Mutating a minibinder against an RNA 2',3'-cyclic phosphodiesterase

The target was an RNA 2',3'-cyclic phosphodiesterase from Actinomycetota, or possibly one domain of it. Its site combined strands and loops bearing aromatic, polar and charged side chains. Every binding outcome here was a computational prediction from a modelled interface, and the structures too were computed, not measured.

Target sequence: MRLFVAIDPPDDALDDLATATEKLTVTRTGTRVTARHLWHVTLAFIGEVPDDRLPVVAAAVDGAVVGASAPVLRIAGGGRFGRGKFTVLWAGIEGDLRPLREATGRQLRRARVPFDAKRFHPHLTIARPGDRLPREEIDRDVAALAGYEGPQWTVNAIRLVRSYLGPKPRYETLHAAQLG

Starting binder, 71 residues: MSREEEEVKMSKSDLKYAQKKFRKYKKKSGNPAEAKRALRLLEAAEKTGSLTYSSFELLLEFFEEVFAFLF

This is the structural model for those sequences.
Amino acid sequence: MRLFVAIDPPDDALDDLATATEKLTVTRTGTRVTARHLWHVTLAFIGEVPDDRLPVVAAAVDGAVVGASAPVLRIAGGGRFGRGKFTVLWAGIEGDLRPLREATGRQLRRARVPFDAKRFHPHLTIARPGDRLPREEIDRDVAALAGYEGPQWTVNAIRLVRSYLGPKPRYETLHAAQLG
Amino acid sequence: MSREEEEVKMSKSDLKYAQKKFRKYKKKSGNPAEAKRALRLLEAAEKTGSLTYSSFELLLEFFEEVFAFLF
Repeated sequence: MRLFVAIDPPDDALDDLATATEKLTVTRTGTRVTARHLWHVTLAFIGEVPDDRLPVVAAAVDGAVVGASAPVLRIAGGGRFGRGKFTVLWAGIEGDLRPLREATGRQLRRARVPFDAKRFHPHLTIARPGDRLPREEIDRDVAALAGYEGPQWTVNAIRLVRSYLGPKPRYETLHAAQLG
Repeated sequence: MSREEEEVKMSKSDLKYAQKKFRKYKKKSGNPAEAKRALRLLEAAEKTGSLTYSSFELLLEFFEEVFAFLF
């Protein structure tokens, strides 16, 4: 199964983001936009794991929240990654996720679960337009996102998520751990 | 028509860009397994000029992690 650990902004934060993004060219044209129910912030990318390792990964997620402070975040700013078919449009995350990221990494490492521990750029993917829109239209959307500032919210949980590949990507929550 | 049946045309420029980034990640990462899988998909696409929609979505999901790692 293909796994990652996620943070979910609360509904009021996602409502604000939805209003802020509704006028973007990617949204108005439906150009490979991420559906709102798929919006999330990846805390740790794991990738492919044998199905029988799920209890070990879930226990690592539980361990990550033990004694952890609940971060206060906001969705703010944005940008793009890559070029050509690999162009991605994202909203930024303000706040200090590093302690929770590091705690998650320590637990995954102790459980011998492979993941990328070294770099961390928290973001929320808005769209993957690739080369389906002119660069100028993407740059206008980036400028709009760069000026965006959403409401503050507290991280109350982290989720272990299974990613399903296909014509409509979907996510399944396999486990959740509450922050204190 | 199901998106699973669609193919994504891949230019040589797109392939070389992605290969460069995935090779850099593989070299620097403590967990190269996903990068190895991604590079095998790109090698197959180099031969045919395209990817299945499912394979391309996998590359995009992993590319976001690679970019966040290198950015």

The binder's third helix lay against target F45, F81, F86, T125 and R128. Its first helix met the target loop from G82 to F86, and its second reached target R2 and E48. Each mutant was built on, and compared with, the best design so far, called the incumbent.

L60→V/F67→W was expected to enhance affinity and became the incumbent. Both mutations lay in the third helix. Valine kept leucine's packing against target F86 and R128. Tryptophan retained the contact with target F81 and also reached H121 and H123, so its broader ring was the likelier source of the gain.

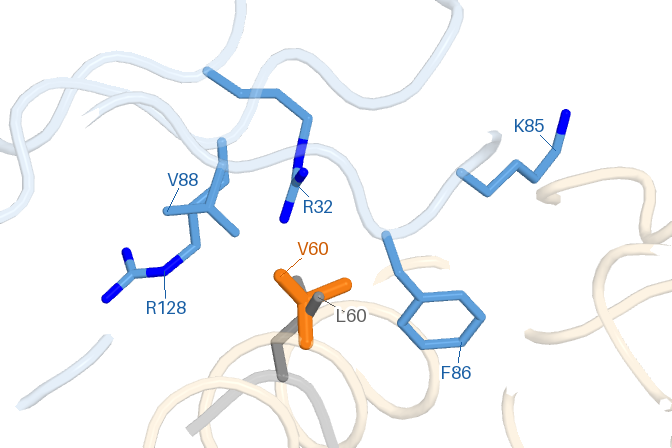
L60→V near target F86 and R128, with the old side chain gray, the new one orange and target residues blue. Dashes in these pictures mark polar contacts in a single prediction; the text counts only contacts that most of the models share.

Y25→W/E65→L left predicted affinity about the same and was not kept. In the first helix, tryptophan formed a hydrogen bond to target D116, which tyrosine had only grazed in the incumbent. In the third, leucine lay against target F45 as glutamate had. Elsewhere, binder D14 lost its hydrogen bond to the backbone of target K85, so gains and losses may have cancelled.

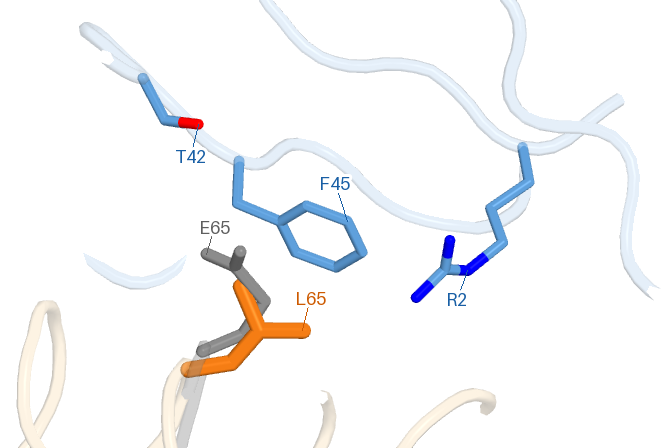
E65→L beside target R2, T42 and F45.

E34→N/F63→V/A68→M was expected to reduce affinity. Asparagine in the second helix gave up a salt bridge to target R2 and touched F45 instead. Valine at 63 held target F86 but no longer reached F81 or G82. Methionine settled against target F81, H121 and H123 while binder W67 lost both histidines, suggesting that the two large side chains competed for one space.

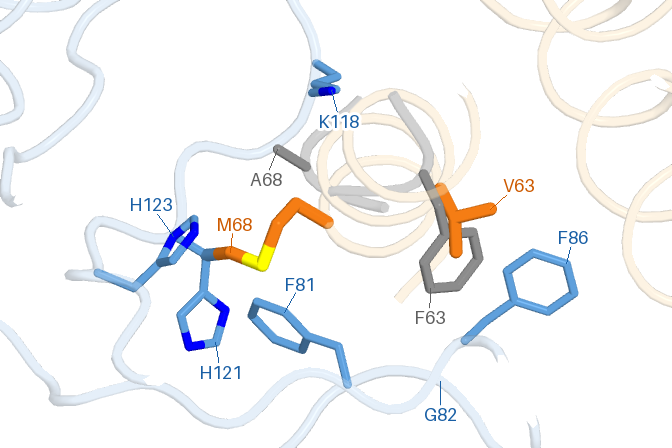
A68→M and F63→V among target F81, G82, F86, H121 and H123.

For D14→Y/G30→K/E64→N, the prediction was a sharp fall in affinity, with no reliable bound arrangement. Binder D14 had bonded to the backbone of target K85, while loop residue G30 had scarcely met the target. E64, in the third helix, had made a hydrogen bond to target T125 and a salt bridge to R128. Removing either acid could have mattered.

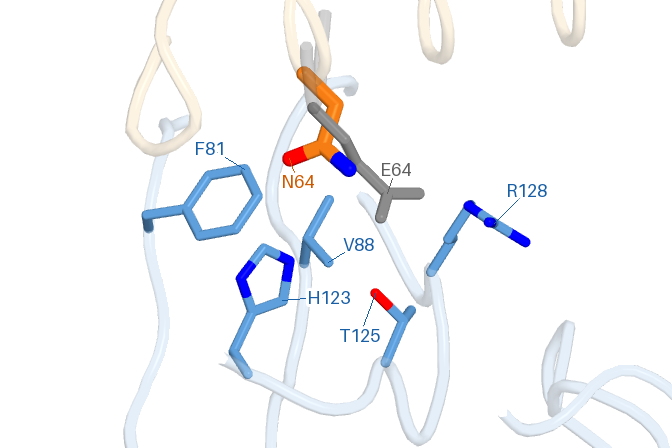
E64→N laid onto the incumbent's pose, near target V88, T125 and R128.

V8→F/E64→Q/A68→P was also expected to reduce affinity, though less severely. Phenylalanine in the binder's short strand lost valine's packing on target K85. Glutamine still rested on target V88 and T125, but lacked glutamate's hydrogen bond and salt bridge. Proline touched target H121 and H123, although it may have strained the helix.

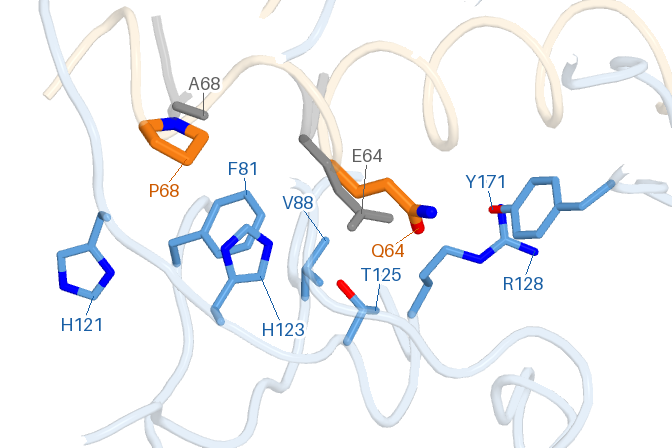
E64→Q and A68→P near target H121, H123, T125 and R128.

With Y17→T/K28→D/E64→K, expected affinity dropped steeply and no dependable pose emerged. Threonine removed the first-helix ring that had covered target G82, R83 and F86. Aspartate replaced a lysine lying loosely near target D116, and lysine replaced the acid paired with target R128. Both charge reversals could have created repulsion.

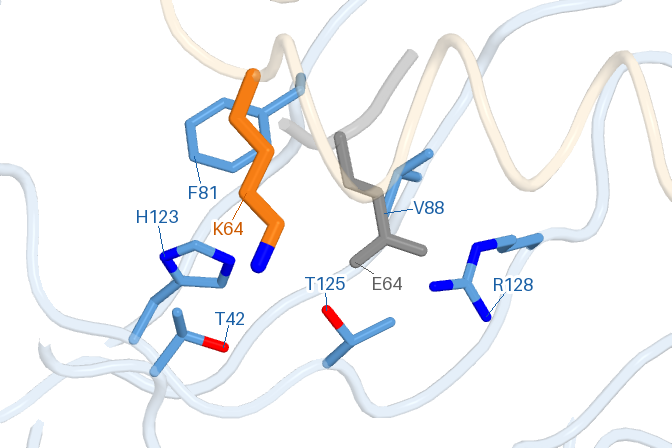
E64→K with target F81, V88, T125 and R128.

F62→S/E64→F was expected to weaken binding. Serine made no lasting contact where phenylalanine had brushed target R2 and F45. The new ring at 64 packed against target V88, H123 and T125, but could neither hydrogen-bond to T125 nor form a salt bridge with R128. Bulk apparently did not substitute for those polar links.

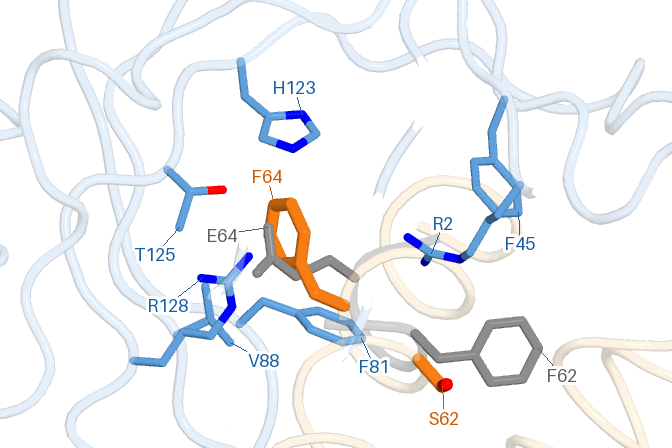
E64→F and F62→S with target R2, F45, H123, T125 and R128.

An enhancement of affinity was expected from E61→D/E64→D, which became the incumbent. Both third-helix acids kept their charge and shortened by one carbon. D61 formed a salt bridge with target R128, which E61 had hardly reached. D64 kept its links to target T125 and R128 and added a hydrogen bond to H123, while giving up packing on F81 and V88. The shorter acids seemed to fit this polar cluster better, though neither was tried alone.

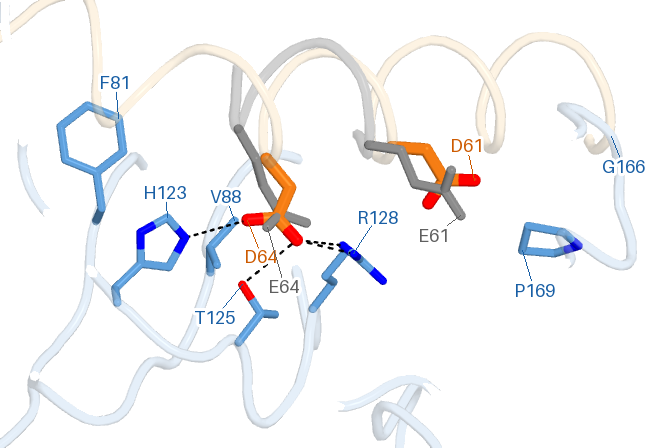
E64→D and E61→D near target H123, T125 and R128.

D64→E/V66→N/W67→Y was expected to reduce affinity. Restoring glutamate recovered packing on target F81 and V88 but forfeited the hydrogen bond to H123. Tyrosine kept target F81 and H121, yet missed W90 and H123, which tryptophan had reached in the incumbent. Asparagine at 66 added only a glancing contact with target F45.

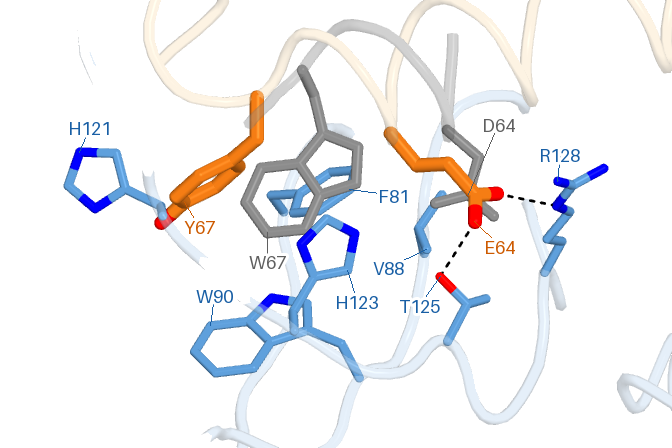
D64→E and W67→Y among target F81, W90, H121, H123 and T125.

A large loss of affinity was predicted for F63→E/D64→Q/F69→Y. Glutamate placed a charge against target F81 and F86, a probably costly swap, and lost phenylalanine's contacts with G82 and V88. Glutamine made hydrogen bonds to target H123, T125 and R128, but no salt bridge. Near the end of the helix, tyrosine stayed on target D116 and traded F45 and R101 for K118, R119 and F120.

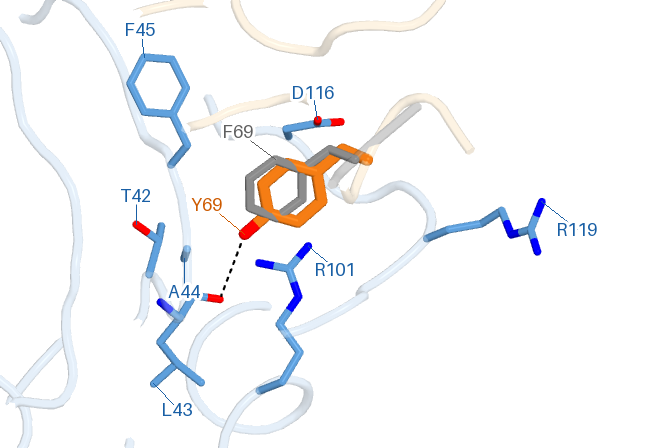
F69→Y near target F45, R101, D116 and R119.

Y17→F/F71→Y made little difference to expected affinity, so the incumbent stood. Phenylalanine at 17 covered target G82, R83 and F86 just as tyrosine had, suggesting that the hydroxyl was dispensable. At the binder's tail, tyrosine left target F81 and only skimmed R119.

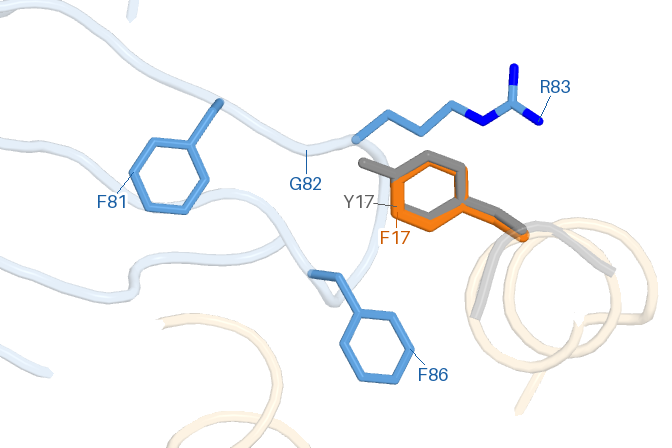
Y17→F beside target G82, R83 and F86.

L70→I/F71→L was likewise predicted to be neutral and was set aside. Isoleucine lost a faint contact with target R119, and the terminal leucine exchanged packing on target F81 for slight contact with R119 and H121. These last two binder positions appeared to contribute little.

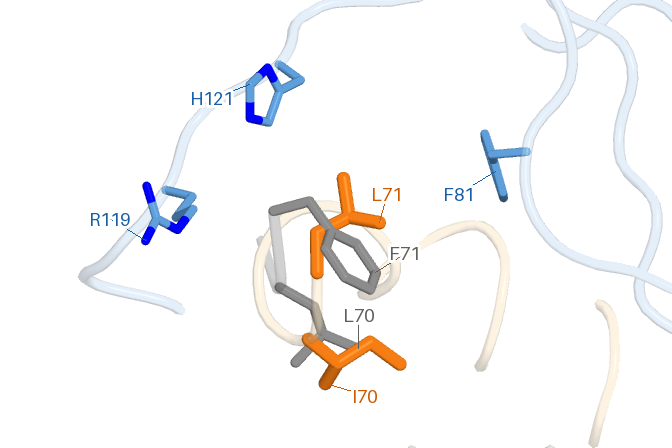
F71→L and L70→I near target F81, R119 and H121.

D14→F/Y17→F/E34→R was expected to reduce affinity greatly, and the model found no convincing pose. Since Y17→F had been tolerated in another mutant, suspicion fell on the other two mutations. Phenylalanine at 14 removed the side chain that bonded to the backbone of target K85. Arginine at 34 replaced the salt-bridge partner of target R2 with a like charge.

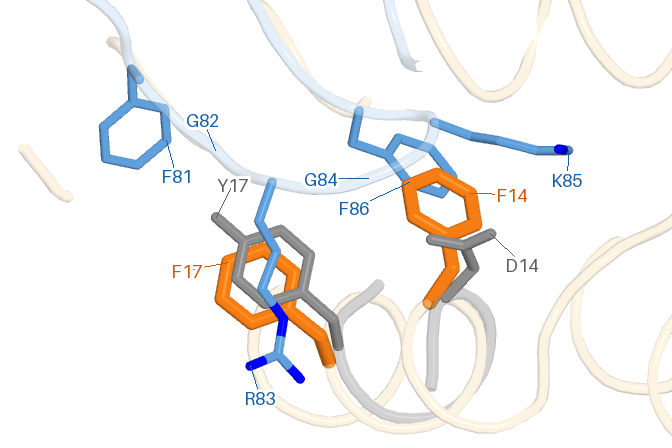
D14→F and Y17→F laid onto the incumbent's pose, beside target G82, R83, K85 and F86.

Predicted affinity fell heavily with N31→Y/D64→P. Tyrosine in the binder loop still touched target P114 but lost asparagine's hydrogen bonds to the backbone of I46 and E48. Proline gave up aspartate's bonds to target H123, T125 and R128, and probably distorted the third helix as well.

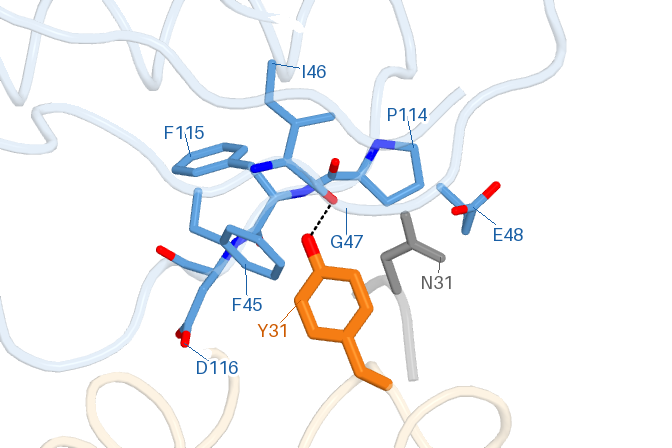
N31→Y near target I46, E48 and P114.

G30→P/E57→A/F69→S was expected to enhance affinity and became the incumbent. Proline packed against target P114 and F115, which glycine had only grazed, and may have stiffened the binder loop. Alanine surrendered a salt bridge to target R32, against which binder Y53 now packed. Serine exchanged phenylalanine's packing on target F45, R101 and D116 for a hydrogen bond to D116. The contacts did not settle which mutation mattered most.

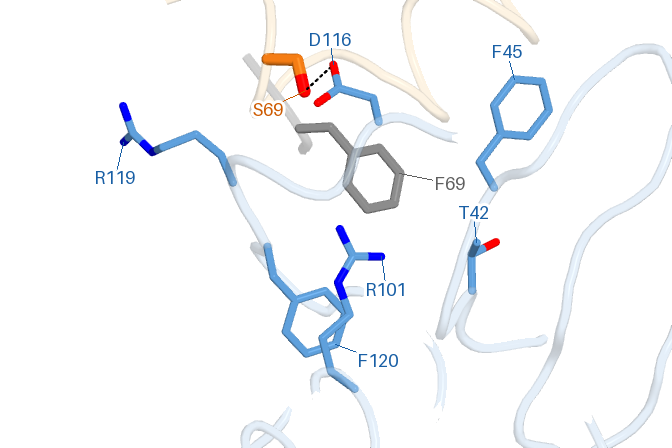
F69→S near target F45, R101 and D116.

This mutant was the best overall, carrying G30→P/E57→A/L60→V/E61→D/E64→D/F67→W/F69→S. Its interface was modelled with confidence, and its expected affinity was far above that of the starting binder.

Final sequence: MSREEEEVKMSKSDLKYAQKKFRKYKKKSPNPAEAKRALRLLEAAEKTGSLTYSSFALLVDFFDEVWASLF

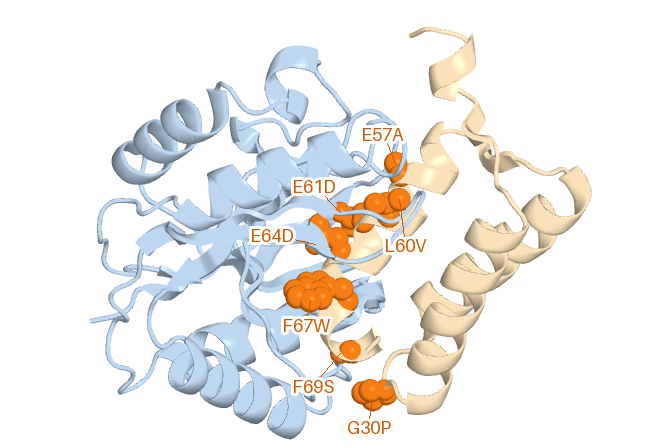
The final complex, with the target pale blue, the binder pale orange and side chains that differ from the start as orange spheres.

Taken together, the predictions favored a third helix carrying short acids and large aromatics. Aspartate at binder position 64 engaged target H123, T125 and R128, supported by aspartate at 61. Phenylalanine at 63 and tryptophan at 67 covered the patch around target F81, F86 and H121, with small alanine at 68 leaving room. Around this core, the favored binder had an aromatic at 17 against the target's G82 to F86 loop, aspartate at 14 for K85, glutamate at 34 for R2, and asparagine at 31 for the backbone of I46 and E48. Proline at 30 and serine at 69 suited the target stretch from P114 to D116.

The predictions argued against neutral or positive residues at 64, a small or charged residue at 63, aromatics at 14 or 31, and loss of the acid at 34. Because every mutant combined mutations, these single-position preferences remained inferences.